Side-chain preferences of a minibinder against a DUF3168 domain-containing protein

The starting design is a helical minibinder of 65 residues that lays its first helix across the strands and adjoining loops of its target, a DUF3168 domain-containing protein. All structures and outcomes described here are computed, and none has been measured in an experiment.

Target sequence: MSISISKHIYSKLSNSIELASLVGDKIYTISTKSETTFPFIVYKRSELIPNHTKDRYDTGDKVTVEVIVATDNYFDSIKVAEAVRVALDGNRGKYDTFNVIDSKLLSADEDFIEDTFIQRLVFSFETDTE

Starting design: MTEEEEDQFIKSFIGLHVVDSMFNGLDNSPEGKREGYRFLRRQIPERYEKFKELLRKRGEPDPLN

Modelled complex:
Amino acid sequence: MSISISKHIYSKLSNSIELASLVGDKIYTISTKSETTFPFIVYKRSELIPNHTKDRYDTGDKVTVEVIVATDNYFDSIKVAEAVRVALDGNRGKYDTFNVIDSKLLSADEDFIEDTFIQRLVFSFETDTE
Amino acid sequence: MTEEEEDQFIKSFIGLHVVDSMFNGLDNSPEGKREGYRFLRRQIPERYEKFKELLRKRGEPDPLN
């Protein structure tokens, strides 16, 4: 059930006071239907690595999530990206069918495409199933 | 909608196109950009039509022409 990692991501991002002040409620999955204005955050699970060989009682999957910050101002993109890292890095969570037991920032990069400032953060989450 | 609100809609929609193209592994070639806009037209058709109409008001073509 760690395929539902989006519950963890949304909970941590939406409960961040700093992110709320920067992007409001504009935190979306890849299939957003809402009207979007800058700044906003989009995230997507990009990889799930099942734990087939580990000898752990509550071990589960390792899940990779890409978080994209999009803004029309460079320094805004930095502030939002730093707040995303604070909200997600090292955090844990308990959910009905899985737990997040660790998270790490794997990489961060930036880009400027068609007048859009991009911060791409890639996180790895370790999960278990109780 | 004010002209500034329309400009922000256009800019933010282009930003959404950029982000979704990155997630779909599309490049910045003309073909890659068109595929990204086709994806958005399929996923959020009402917003794509609004984007297209706002471009038309400014004399800009539909990116899928």

On the binder's first helix, Leu16, Val19, Met22 and Phe23 cover a largely hydrophobic surface that includes target Phe40, Val42, Ile68 and Ile118. Binder Ile14 and Val18 lie against the target loop around Glu114. A second target loop, running from Ile30 to Phe38, meets binder Phe9 and Ser12, as well as Ile44 from a connecting loop and Arg47 from the third helix. Every mutation is made in the binder, and each variant is compared with the best design so far, called the working design.

1. The predicted binding outcome for L16M/N28D, relative to the starting design, is a wash. Binder Leu16 rests on target Phe40, whereas the more flexible methionine lies against target Thr36. In a binder loop, Asn28 only grazes target Ile113, and aspartate finds no lasting partner. Both mutations roughly preserve size, which may explain the tolerance. Neither is kept.

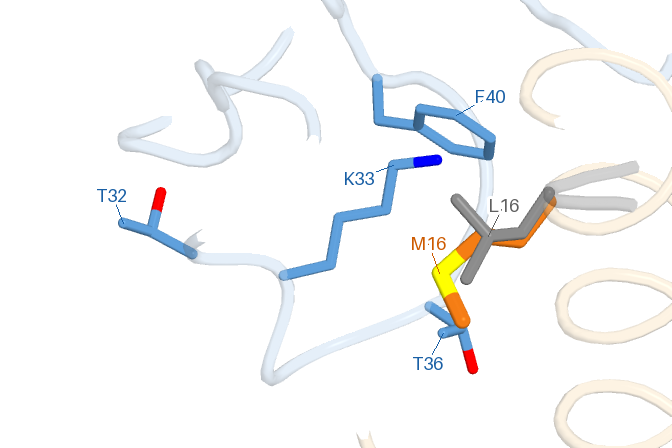
L16M is shown near target Thr36 and Phe40, with the old side chain gray, the new one orange and target residues blue. Here and below, any dashes link polar atoms that lie close in one sampled model; the text counts only contacts that most of the models share.

2. Introducing V18Y/D20V is predicted to lower binding sharply. Binder Val18 sits among target Ile113, Glu114 and Ile118, while binder Asp20 brushes target Ile30. The variant cannot be placed reliably on the target, so its contacts are unknown. Tyrosine may be too large for the space that valine fills, although the two mutations are not tested separately.

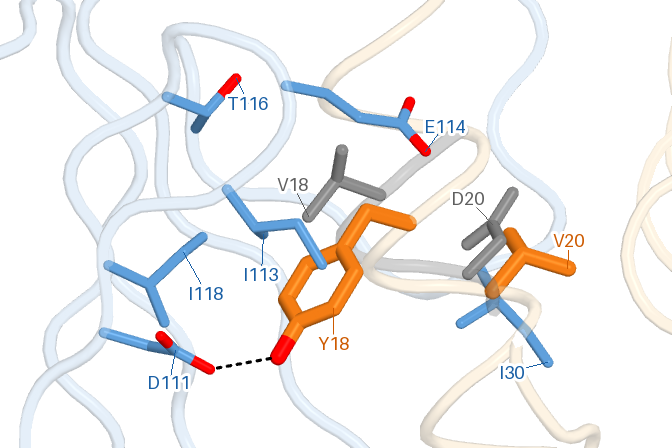
V18Y/D20V is shown with target Ile30, Ile113, Glu114 and Ile118.

3. Against the working design, V18I/R47N wins on predicted affinity. Isoleucine keeps a branched hydrocarbon against target Ile113 and Glu114. The shorter Asn47 gives up arginine's hydrogen bond to the backbone of target Ser34 and only skims that loop. Elsewhere, target Lys33 gains a salt bridge with binder Asp20 and packing from Leu16, and binder Ser12 settles against target Phe38. The benefit may lie in these indirect adjustments. Both mutations are carried forward.

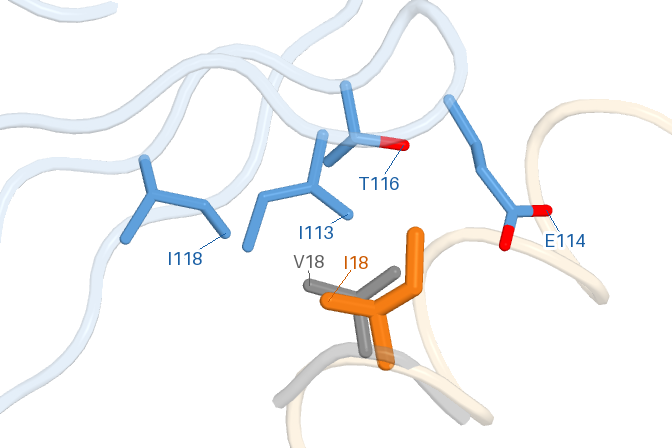
V18I is shown beside target Ile113, Glu114, Thr116 and Ile118.

4. For S12I/F39E, the computed outcome is a large loss. Binder Ser12 hydrogen bonds to the backbone of target Phe38; isoleucine lies along target Thr36, Thr37 and Phe38 but has no hydroxyl to make that bond. On the binder's second helix, Glu39 loses the faint contact of Phe39 with target Ile30. Either the missing bond or a new charge in place of an aromatic ring could be responsible.

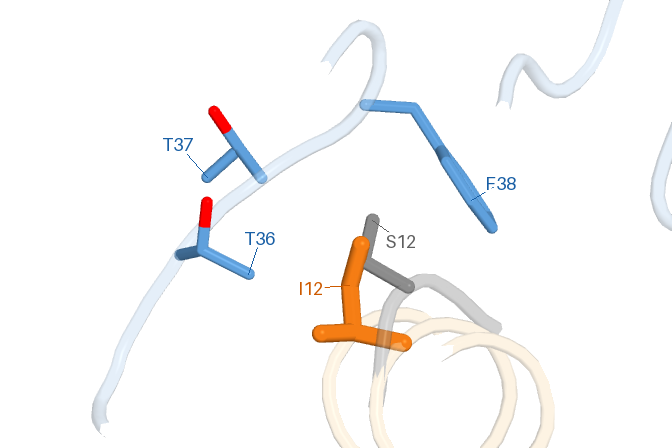
S12I is shown with target Thr36, Thr37 and Phe38.

5. Introducing D20W/F23V is expected to weaken binding. Binder Phe23 spans target Val42, Tyr43, Lys44, Glu66 and Ile68, but valine reaches only Lys44 and loses the backbone hydrogen bond to it. Binder Trp20 exchanges the salt bridge for packing against target Thr29, Ile30 and Val42. That added surface plausibly fails to make up for uncovering the strands.

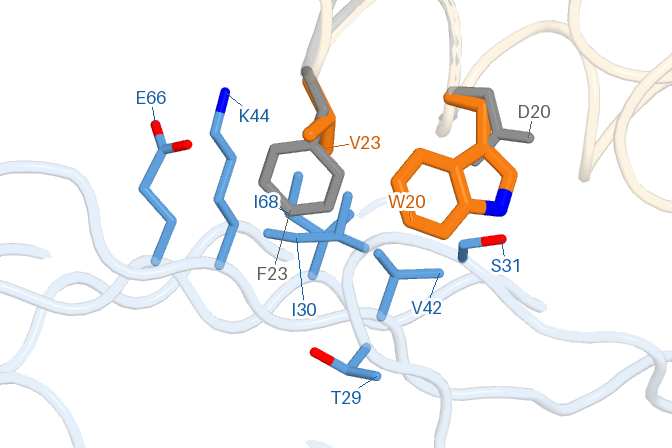
D20W/F23V is shown with target Ile30, Val42, Lys44 and Ile68.

6. Against the working design, K11W/Q43Y loses heavily on modelled affinity. Binder Lys11 hardly reaches target Phe38, whereas tryptophan contacts target Phe38, Asp72 and Asp115 and hydrogen bonds to the Asp115 backbone. Position 43, on the binder's second helix, stays marginal near target Ser31, and binder Met22 leaves target Ile68. The contacts do not readily explain so large a loss.

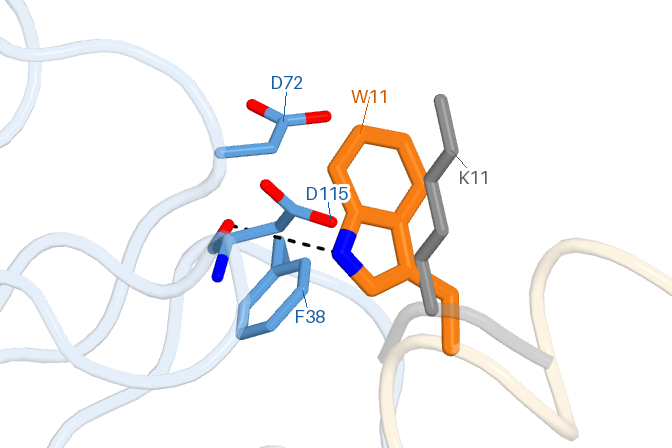
K11W is shown beside target Phe38, Asp72 and Asp115.

7. The predicted outcome for L16G/D20E is a large loss. In the working design, binder Leu16 touches target Lys33, Thr36 and Phe40, and binder Asp20 pairs with the same lysine. No dependable arrangement emerges for the variant. Glycine removes the hydrophobic side chain and tends to destabilize helices, a plausible cause, though the longer acid at position 20 may also contribute.

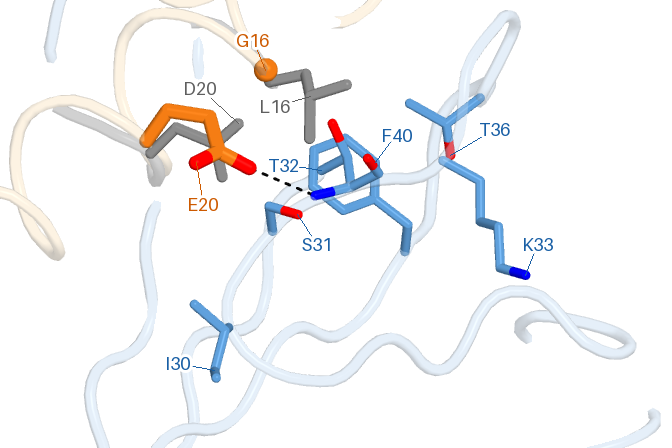
L16G/D20E is shown with target Lys33, Thr36 and Phe40.

8. Introducing K11L/L16W greatly lowers computed binding. Binder position 11 remains at the fringe of target Phe38. Trp16 leaves leucine's place on target Phe40 for target Tyr28, Thr32, Lys33 and Val42, and hydrogen bonds to the Ser34 backbone. Meanwhile binder Ser12 slips from target Thr37 and Phe38 to Thr36, and binder Ile18 loses target Glu114, suggesting that the bulky ring shifts the helix.

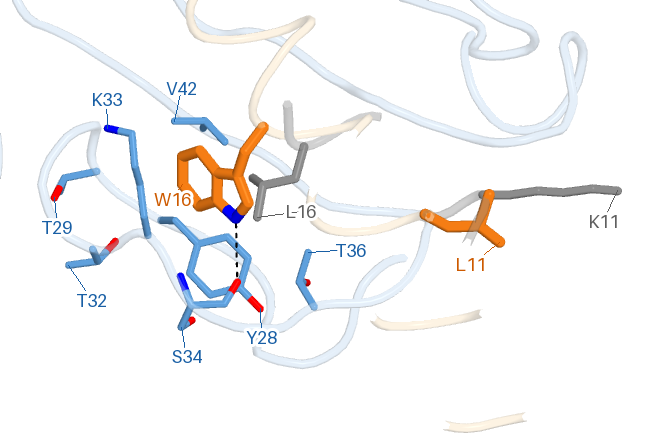
K11L/L16W is shown with target Tyr28, Thr32, Lys33, Ser34 and Val42.

9. Compared with the working design, I18F/D20E falls far behind on predicted affinity. Binder Phe18 keeps target Ile113 but trades Glu114 for Ile118. Binder Glu20, despite retaining the charge, lies against target Ile30 instead of pairing with Lys33. Together with the earlier tyrosine variant, this suggests that aromatic rings suit position 18 poorly, although both variants also alter position 20.

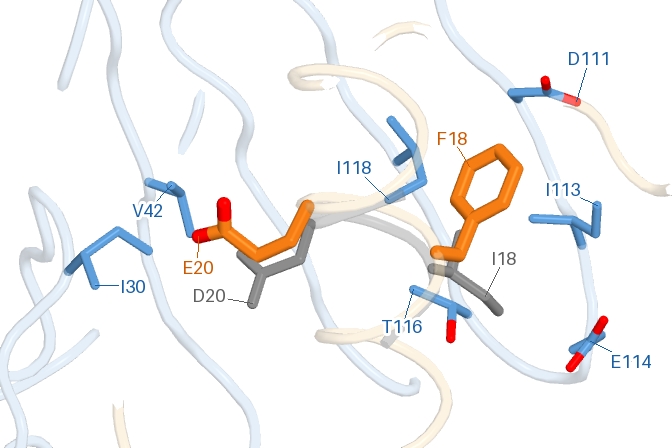
I18F/D20E is shown near target Ile30, Ile113, Glu114 and Ile118.

10. The modelled outcome for H17F/D20A is a loss. Neither histidine nor phenylalanine at binder position 17 engages the target consistently. Alanine gives up the salt bridge to target Lys33 and scarcely reaches Ile30, and binder Leu16 also parts from that lysine. A methyl group may offer too little in exchange, but an effect of Phe17 on the binder's own fold cannot be excluded.

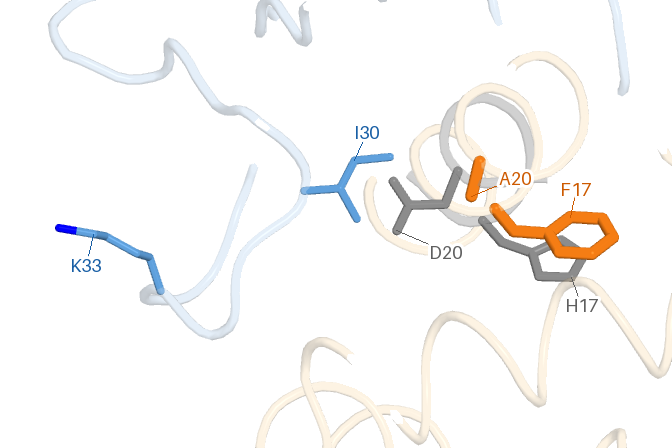
H17F/D20A is shown with target Ile30 and Lys33.

11. Introducing I44Q/N47Q is predicted to raise binding. Binder Ile44 leans on target Lys33, whereas Gln44 meets target Ser34 and hydrogen bonds to the Glu35 backbone. Binder Gln47, one methylene longer than asparagine, turns a glancing contact into a hydrogen bond with target Glu35, and binder Gln43 gains one with target Lys33. Long, neutral amides appear to suit this polar loop. Both mutations join the working design.

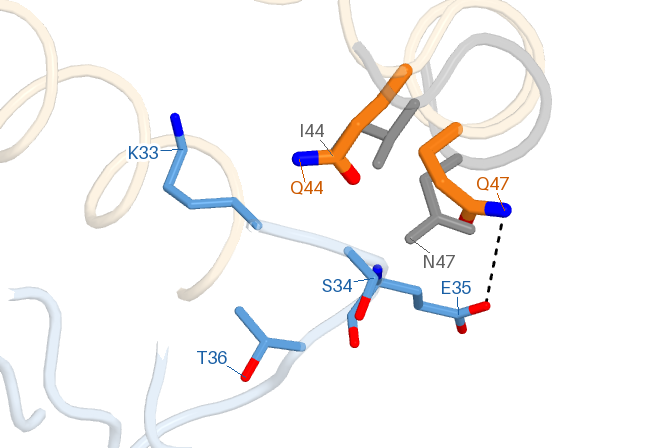
I44Q/N47Q is shown along target Lys33, Ser34, Glu35 and Thr36.

12. Against the working design, I18V/D20I wins on computed affinity. Valine, the starting residue, keeps the contacts that isoleucine now makes with target Ile113, Glu114 and Ile118. Binder Ile20 forfeits the salt bridge and lightly touches target Ile30, while binder Gln44 gains packing with target Lys33 and a hydrogen bond to the Thr32 backbone. The binder's own Lys33 also loses a salt bridge to target Glu114. Neither ion pair seems essential, but the contacts leave the gain largely unexplained. Both mutations are kept.

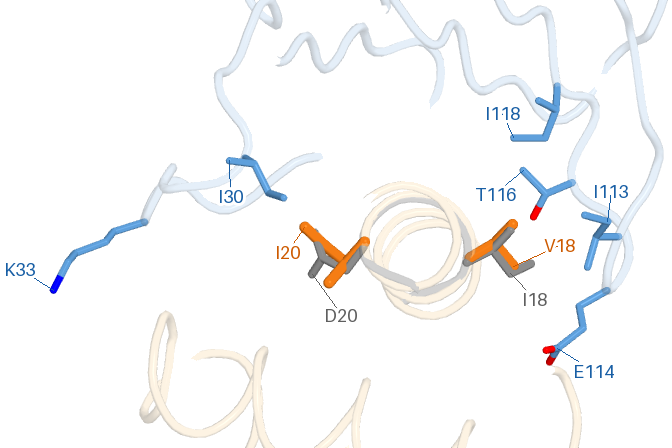
I18V/D20I is shown with target Ile30, Lys33, Ile113 and Ile118.

13. For S12M/F23Y, the predicted outcome is a large loss. Binder Met12 touches target Thr36 and Thr37 but lacks serine's bond to the Phe38 backbone. Binder Tyr23 adds a hydrogen bond to the backbone of target Ile30 while losing target Tyr43, Glu66 and Ile68. Its hydroxyl may draw the ring away from the strands, so that both ends of the interface are disturbed together.

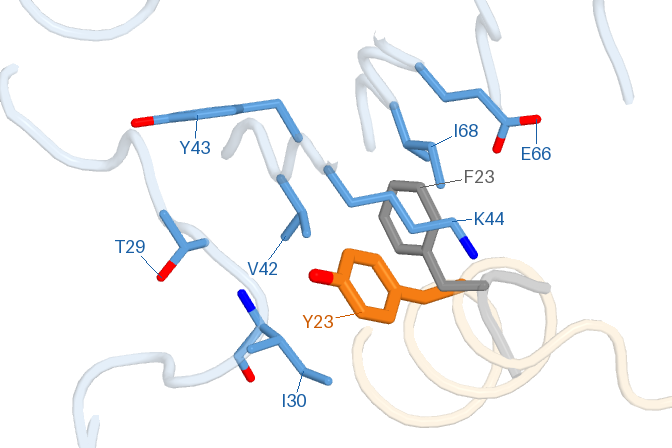
F23Y is shown among target Ile30, Val42, Lys44 and Ile68.

14. Introducing L16H/F23I is expected to reduce binding severely. Binder His16 stays on target Phe40 and adds a hydrogen bond to Ser34. Binder Ile23 retains target Val42, Lys44 and Ile68, along with the backbone bond, but no longer reaches Ile30, Tyr43 or Glu66. Reduced coverage of the strands and a more polar neighbour for target Phe40 are both likely costs.

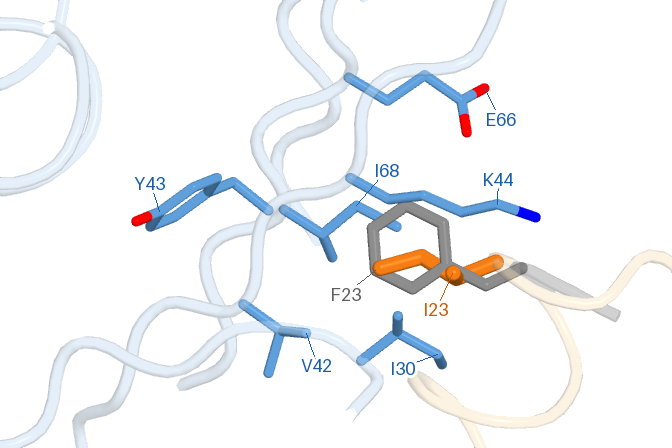
F23I is shown with target Val42, Tyr43, Lys44, Glu66 and Ile68.

15. Against the working design, S12Y/G15K loses by a wide margin on predicted affinity. Binder Ser12 lies close against the target backbone, and binder Gly15 faces target Phe38, Phe40 and Thr116 with minimal contact. The variant yields no trustworthy complex. Two large side chains in place of two very small ones probably keep the helix from approaching the surface.

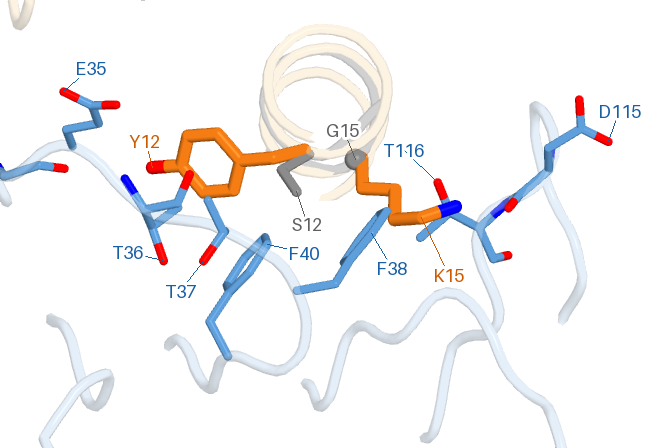
S12Y/G15K is laid onto the working design's pose, near target Thr37, Phe38, Phe40 and Thr116.

16. The computed outcome for Q8R/Q44F is a large loss. Binder Gln8, early in the first helix, rests on target Thr37; arginine instead forms a salt bridge with target Asp72 and a hydrogen bond to the Phe38 backbone. Binder Phe44 contacts target Thr32 and Lys33 but cannot reproduce glutamine's bond to the Thr32 backbone. Losing that polar partner may outweigh the new interactions, though neither mutation is isolated.

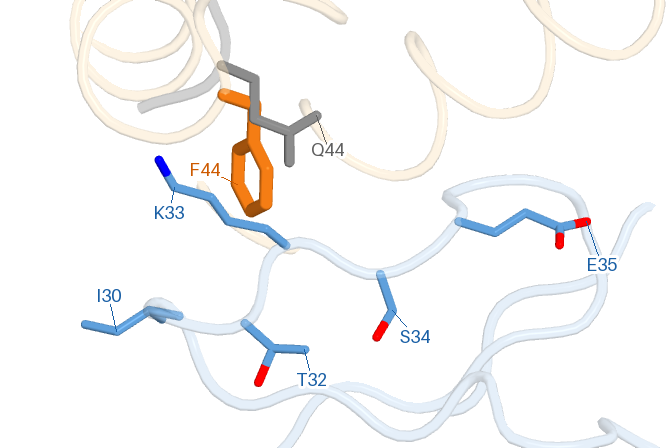
Q44F is shown beside target Thr32, Lys33 and Ser34.

17. Introducing S12L/Q44F is predicted to lower binding steeply. The mutations remove the binder side chains that hydrogen bond to the target backbone at Phe38 and Thr32, and the variant has no reliable placement. The result is consistent with this loop needing polar partners, which neither leucine nor phenylalanine provides.

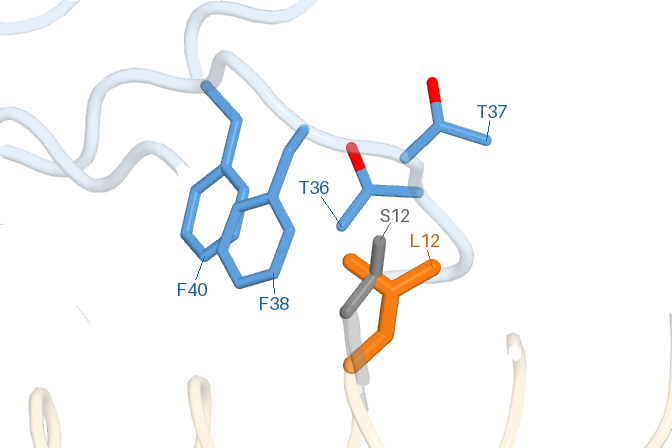
S12L is shown with target Thr36, Thr37, Phe38 and Phe40.

The best design overall is variant 12, which differs from the start by D20I/I44Q/R47Q. It ranks far above the starting design in predicted binding, and its interface is modelled with confidence.

Final design: MTEEEEDQFIKSFIGLHVVISMFNGLDNSPEGKREGYRFLRRQQPEQYEKFKELLRKRGEPDPLN

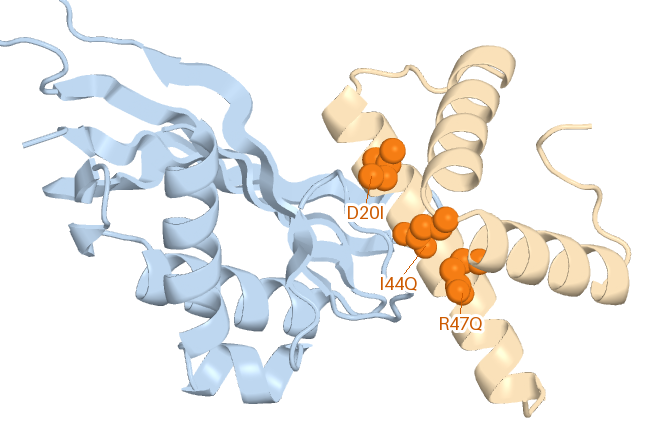
The whole final complex is shown with the target pale blue, the binder pale orange and the side chains that differ from the start as orange spheres.

Because the mutations come in pairs, preferences at single positions remain inferences. On the target's strands, the predictions favor a closely fitted hydrophobic helix face. Binder Phe23 spreads over the patch around target Val42 and Ile68, supported by binder Val19 and Met22. Leucine at position 16 covers target Phe40, and valine or isoleucine at position 18 fits beside target Ile113. Position 20 can do without a charge: isoleucine serves there, although variants carrying other nonpolar residues fare worse.

Along the target loop from Thr32 to Phe38, the predictions favor neutral hydrogen-bonding side chains of suitable reach, namely a small serine at binder position 12 and glutamines at 44 and 47, with binder Lys50 pairing with target Glu35. They disfavor bulk at binder positions 12 and 15, aromatic rings at 18 and 44, glycine, histidine or tryptophan at 16, and every tested replacement of Phe23. Extra contacts tend to bring no predicted benefit when they come at the expense of this fit.